The target was a bacterial HTH hxlR-type domain-containing protein.

Target sequence: MGKVGTFGYIFMKDKEKKFSRTEAPHKSAQMVEAIYGCKWSLTVYQLLARGINRPGEMVRSVEGLTTKVLNQCLKRNIEFGILERVSYNEVPPRVEYKVTVFGEKFMEILDELEKLQRAIEKQI

Starting nanobody, numbered sequentially rather than by an antibody scheme: DVQLQASGGGSVQAGGSLRLSCVASQNALDFLFIGWYRQVPGSQRERVALIFGNQITYAGSVEGRFTISRDNAKNSIYLQMNNLKPEDSAVYYCRASRFGAYWGQGTQVTVSS

All structures and binding effects described here were predicted by computation, and none should be taken as an experimental result.

The first mutant changed Ser97 to Leu in CDR3 of the nanobody, and its predicted effect was neutral. The serine had formed a hydrogen bond with Asp111 of the target, whereas the leucine rested against Asp111 and Glu108. Elsewhere, nanobody residues Phe33, Asn54 and Phe99 gained contact with the target, but Tyr37 lost its hydrogen bond to the target's Glu108, and Arg95 its salt bridge to Asp111. Added packing may have roughly compensated for the missing polar interactions. The starting design remained the parent, the best design so far and the basis for the next mutant.

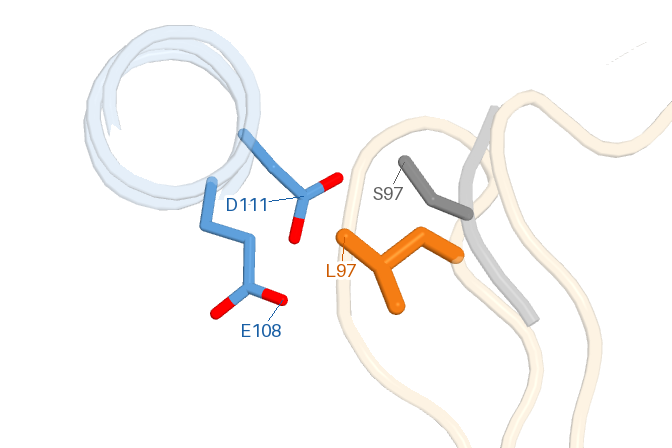
Ser97 to Leu is shown beside Glu108 and Asp111 of the target, with the old side chain in gray, the new one in orange and target residues in blue. Dashes in these pictures mark polar contacts in a single prediction; the text goes by what most predictions agree on, which may be fewer bonds.

Mutation of Arg95 to Leu, also in CDR3, was expected to reduce affinity sharply. In the parent, this arginine formed salt bridges with Glu108 and Asp111, which lie about a turn apart on a target helix. Leucine offers neither charge nor hydrogen bonds to such a surface, and the mutant could not be placed on the target with confidence. The arginine therefore appeared to be an anchor, and it was retained.

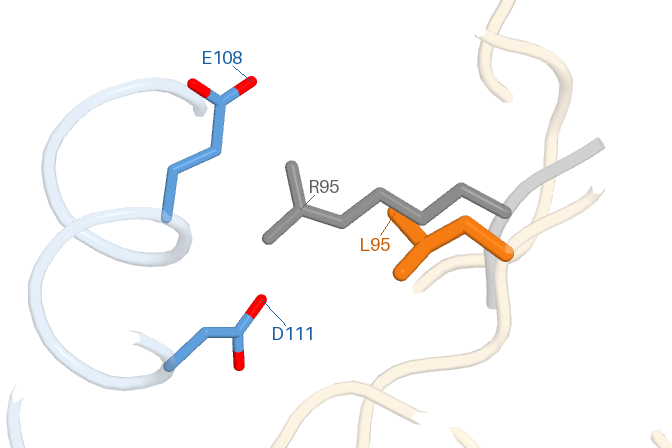
Arg95 to Leu is shown with the target's Glu108 and Asp111.

For Arg95 to Gln, the predicted effect was strongly negative. Glutamine can donate hydrogen bonds to carboxylates, but it is neutral and shorter than arginine, and again no reliable model of the complex emerged. Together, the two substitutions suggested that pairing with the target's Glu108 and Asp111 called for positive charge, long reach or both, and that polarity alone was insufficient. The parent was unchanged.

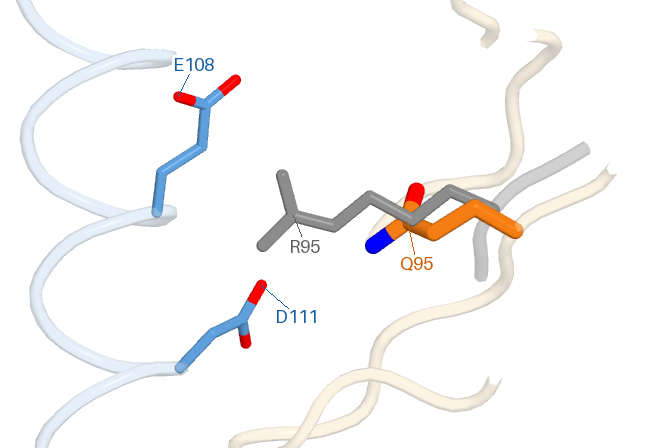
Arg95 to Gln is shown alongside Glu108 and Asp111 of the target.

Changing Gly100 to Asp in CDR3 was expected to cause a large loss of affinity. The glycine had used its backbone to form a hydrogen bond with the target's Asp111. The mutant's binding mode was too uncertain to inspect, but aspartate would have brought a negative charge close to that carboxylate. It might also have disfavored a loop conformation more accessible to glycine. The mutation was discarded.

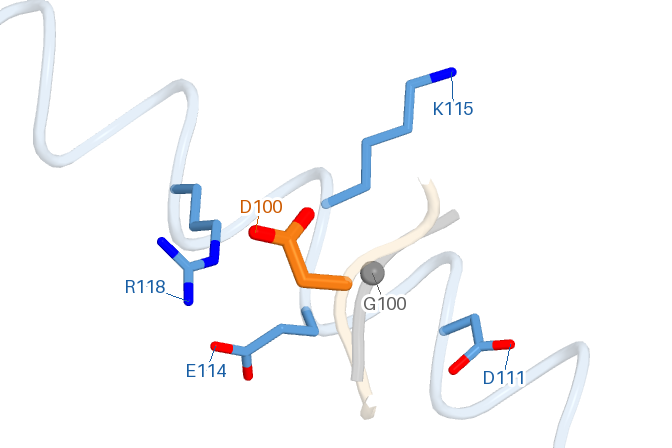
Gly100 to Asp is shown with target residues Asp111, Glu114, Lys115 and Arg118.

In CDR2, the mutation Thr57 to Arg had a positive predicted effect. Threonine had lain against the target's Glu104 and formed a hydrogen bond with it. Arginine kept the packing, made a salt bridge to the glutamate and extended to the target's Val101. Its long aliphatic stem and charged tip seemed well suited to a site where a hydrophobic residue adjoins an acidic one. An unfavorable approach between the nanobody's framework Arg47 and the target's Lys105, both positive, also disappeared. This mutant became the parent.

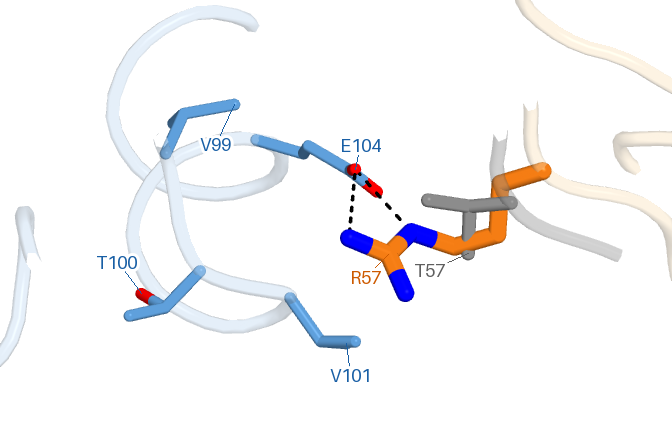
Thr57 to Arg is shown with Val99, Thr100, Val101 and Glu104 of the target.

Replacing Phe33 with Leu in CDR1 left the expected affinity essentially unchanged. The phenylalanine had contacted Met107 and Glu108 of the target, and the leucine stayed on Met107 while exchanging Glu108 for Glu104. Nearby, the nanobody's Leu50 lost contact with the target's Glu104, and Arg47 gave up its salt bridge to that residue and moved back toward Lys105. A flexible hydrophobic side chain thus seemed an adequate partner for the methionine, but with no advantage the mutation was not adopted.

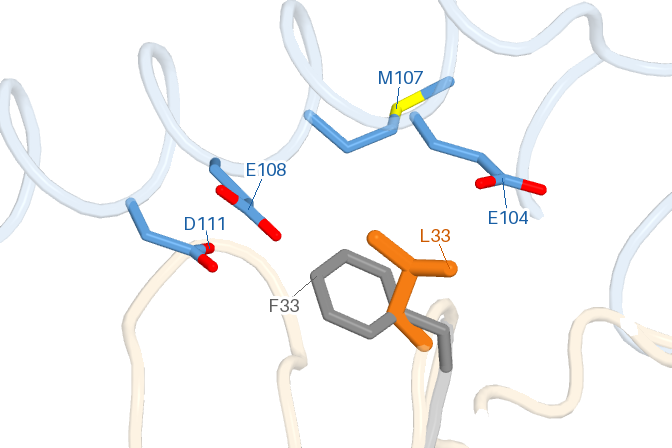
Phe33 to Leu is shown near the target's Glu104, Met107, Glu108 and Asp111.

The mutation Arg57 to Lys was expected to reduce affinity. Lysine preserved both the salt bridge and the packing with the target's Glu104, but no longer touched Val101. Although the nanobody's Leu32 and Phe33 gained some contact, its Tyr37 lost the hydrogen bond to the target's Glu108, and its Ala101 parted from Asp111. Positive charge was apparently only part of what arginine supplied, with its greater reach and broad guanidinium group probably contributing as well. Arg57 stayed in the parent.

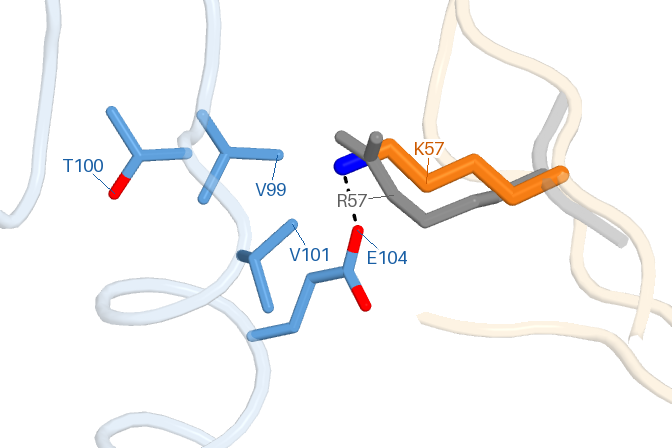
Arg57 to Lys is shown beside target residues Val99, Thr100, Val101 and Glu104.

With Phe99 to Leu in CDR3, the predicted effect was negligible. The aromatic ring had spanned Leu42, Gln46 and Leu110 of the target, while the smaller leucine reached only Leu110. The contacts did not explain why this loss cost so little, although Leu110 may have been the partner that mattered most. The parent kept its phenylalanine.

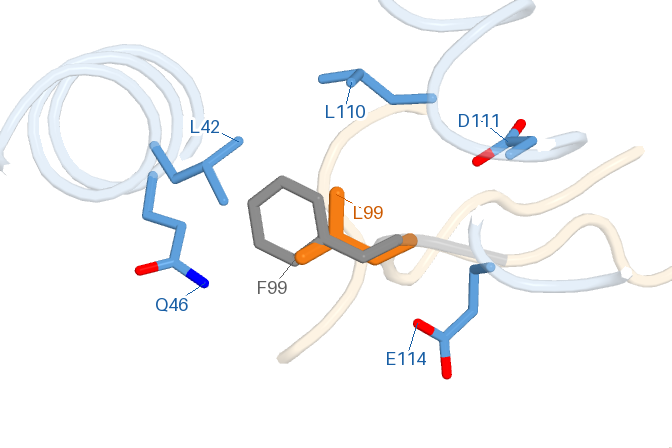
Phe99 to Leu is shown with Leu42, Gln46, Leu110, Asp111 and Glu114 of the target.

A strongly negative effect was predicted for Arg57 to Trp. The indole lay against the target's Val99, abandoning Val101 and Glu104, and the salt bridge from this position was lost. The nanobody's Arg47 also came close to the like-charged Lys105 of the target again. Added packing by nanobody residues Leu32 and Phe33 evidently did not compensate. A bulky, rigid ring seemed a poor substitute for a flexible chain that could engage the glutamate, and the mutant was set aside.

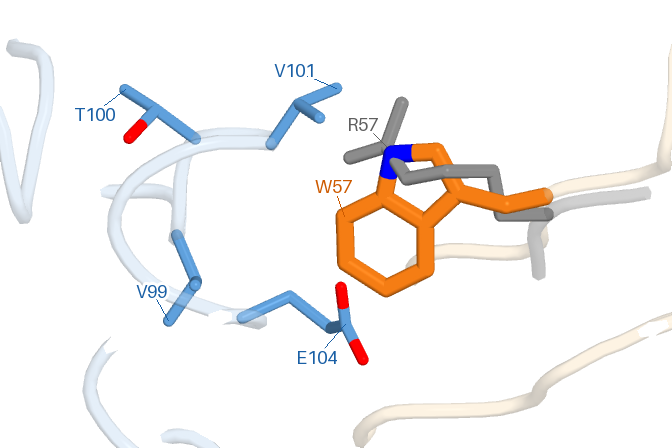
Arg57 to Trp is shown near the target's Val99, Thr100, Val101 and Glu104.

The next mutant combined Leu29 to Phe in CDR1, Gly53 to His and Asn54 to Arg in CDR2, and Ser97 to Gly in CDR3, and it was expected to reduce affinity greatly. In the parent, Leu29 had only grazed the target's Arg50. Gly53 had formed a main-chain hydrogen bond with the target's Ala49, Asn54 had bonded to the backbone of its Gly51, and Ser97 to the side chain of its Asp111. No dependable arrangement of the mutant complex was found. Larger side chains may have crowded the close approach of CDR2 to the target backbone, and glycine removed the serine hydroxyl, but the damage could not be assigned to any single mutation. None was carried forward.

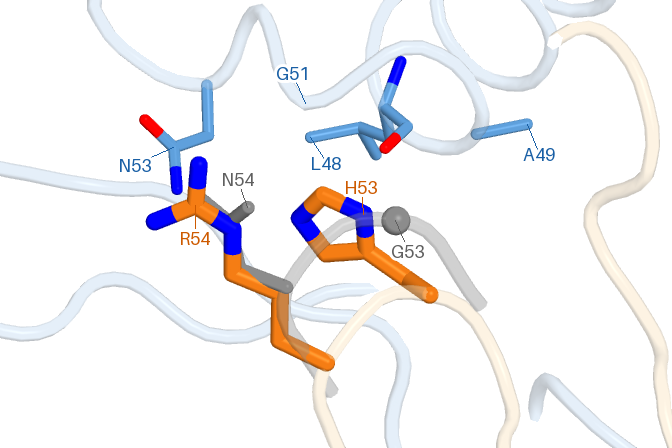
Gly53 to His and Asn54 to Arg are shown with target residues Leu48, Ala49, Gly51 and Asn53.

For Phe33 to Ile, the predicted effect was negative. Isoleucine remained on the target's Met107 but lost the contact with Glu108, and the neighboring nanobody residue Leu32 shifted from the target's Tyr45 toward Ala49. Since leucine had been tolerated at position 33, the cause was more likely shape than size. Isoleucine branches next to the backbone, which may have disturbed the seating of CDR1. The parent was retained.

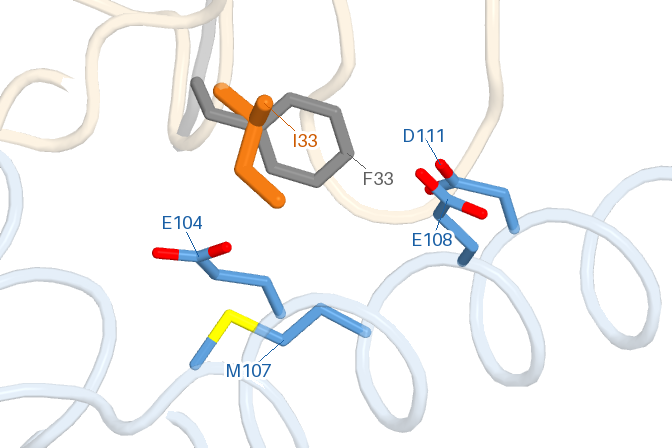
Phe33 to Ile is shown with Glu104, Met107, Glu108 and Asp111 of the target.

Mutation of Phe33 to Tyr was expected to enhance affinity. The ring still lay on the target's Met107, although no longer on Glu108, and the new hydroxyl formed a hydrogen bond with Asp111. In CDR2, Gln55 gained packing against the target's Val99, while Gly53 lost its main-chain bond to Ala49. Tyrosine probably suited this site because it could cover the methionine and also reach a carboxylate, which phenylalanine, leucine and isoleucine could not bond with. This mutant, carrying Tyr33 and Arg57, became the parent.

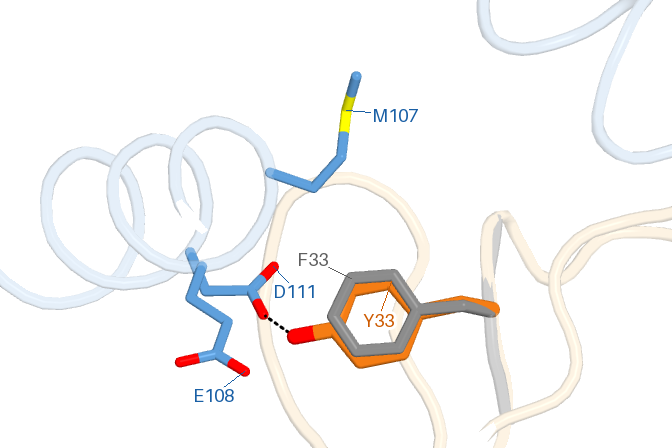
Phe33 to Tyr is shown beside the target's Met107, Glu108 and Asp111.

A further mutant brought together Leu29 to Ser and Ile34 to Met in CDR1, Asn54 to Leu in CDR2 and Arg98 to Asn in CDR3, with a positive predicted effect. Asn54 had by now only brushed Leu48, Gly51 and Asn53 of the target, whereas the leucine settled against Gly51. Ser29 gave up a marginal contact with the target's Arg50, and position 34 made no consistent contact before or after. Asn98 lightly touched the target's Gln46, where the arginine had had no stable partner. Elsewhere in the nanobody, Phe99 gained contact with the target's Tyr45, and Asp30 lost its salt bridge to Arg50. Closer packing or indirect changes in loop shape could have accounted for the gain, but no mutation was tested alone. All four were carried into the new parent.

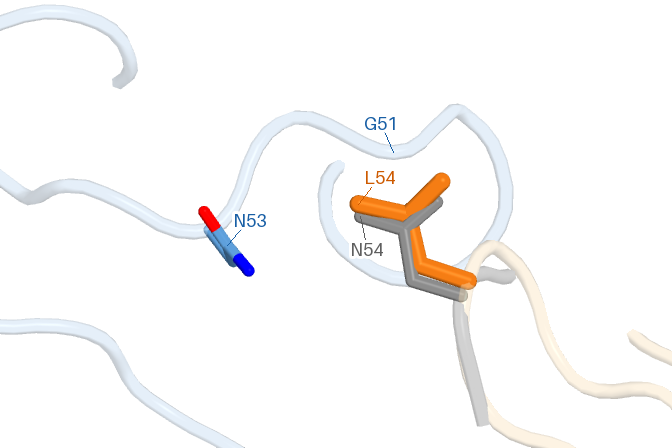
Asn54 to Leu is shown with Gly51 and Asn53 of the target.

Changing Ser97 to Thr was expected to lower affinity. Threonine preserved the hydrogen bond to the target's Asp111 and added packing against it, so the contacts offered no clear explanation. The larger leucine had been neutral in an earlier parent, which argued against simple crowding, although branching near the backbone might have strained CDR3. Serine was kept.

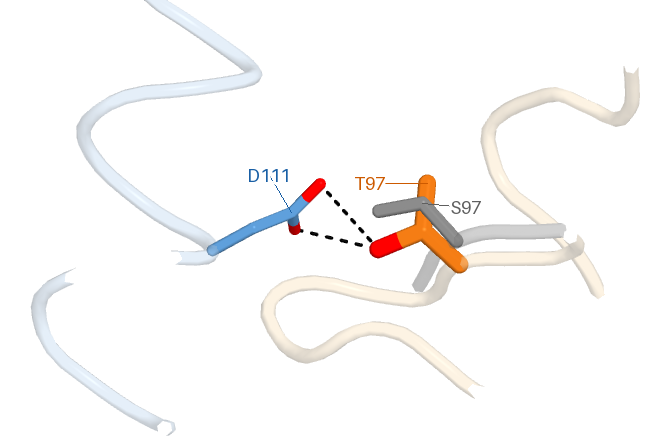
Ser97 to Thr is shown next to the target's Asp111.

The predicted effect of Arg57 to Asp was negative. In this parent, the arginine formed its salt bridge with the target's Glu104, lay against Glu104 and Val101, and also bonded to the backbone of Val99. Aspartate retained only the packing on Glu104 and placed a like charge beside it. Repulsion and shorter reach were plausible causes, although the greater penalty for tryptophan in an earlier parent suggested that shape mattered here as well as charge. The mutation was not kept.

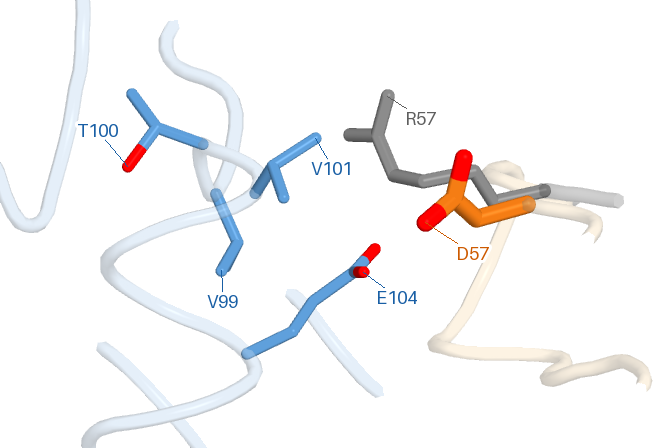
Arg57 to Asp is shown with target residues Val99, Thr100, Val101 and Glu104.

Mutation of Ala101 to Arg in CDR3 was expected to reduce affinity severely. Like the alanine, the arginine rested on the target's Asp111, and it added a salt bridge to Glu112. The nanobody's Tyr33 also gained packing on Asp111, but its Arg47 stopped packing against the target's Glu104, and its Phe99 left Tyr45. These shifts hinted that the long side chain had altered the seating of the nanobody, though they did not fully explain so large a penalty. The parent stood.

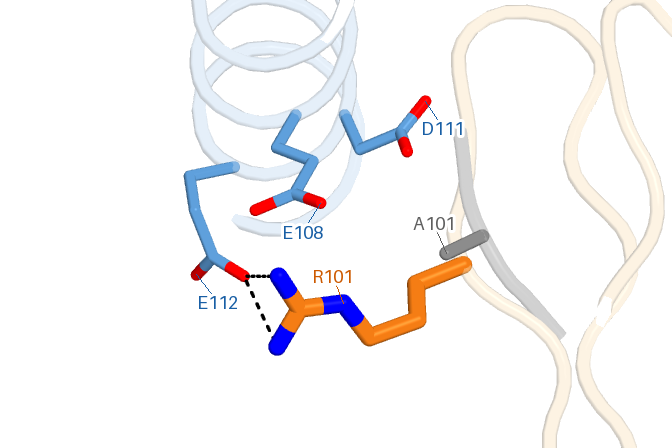
Ala101 to Arg is shown with Glu108, Asp111 and Glu112 of the target.

The best design overall therefore carried Leu29 to Ser, Phe33 to Tyr, Ile34 to Met, Asn54 to Leu, Thr57 to Arg and Arg98 to Asn. Its interface was modelled with confidence, and its expected affinity was far greater than that of the starting nanobody.

Final sequence: DVQLQASGGGSVQAGGSLRLSCVASQNASDFLYMGWYRQVPGSQRERVALIFGLQIRYAGSVEGRFTISRDNAKNSIYLQMNNLKPEDSAVYYCRASNFGAYWGQGTQVTVSS

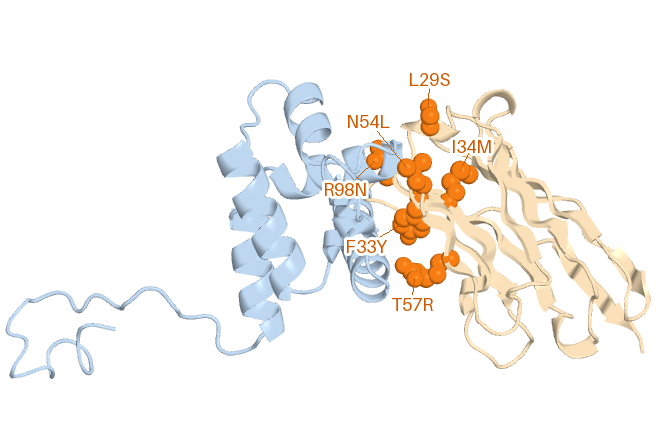
The whole final complex is shown with the target in pale blue, the nanobody in pale orange and the side chains that differ from the start as orange spheres.

Taken together, the predictions favored a binder that met the acidic helical face of the target, formed by Glu104, Glu108 and Asp111, with well-placed positive charges and hydrogen-bond donors. Arginine was preferred at nanobody position 95, where it paired with Asp111 in the final model, and at position 57, where it joined Glu104, Val101 and the backbone of Val99. The nanobody's Tyr33, Ser97 and Gly100 backbone also bonded to the target's Asp111, while framework residues Tyr37 and Arg47 engaged Glu108 and Glu104, respectively.

Beside this polar network, the models favored hydrophobic cover. Leu32, Tyr33 and Phe52 of the nanobody gathered around the target's Met107, with Leu32 and Phe52 extending over the patch around Ala49. The nanobody's Phe99 lay on the target's Leu42, Tyr45 and Leu110, although leucine had served about as well at that position. The predictions disfavored leucine or glutamine at nanobody position 95, lysine or tryptophan at 57, aspartate at 57 or 100, and the beta-branched isoleucine at 33 and threonine at 97. They also favored keeping alanine over arginine at position 101, where even a new salt bridge to this acidic surface came with a large expected loss of affinity.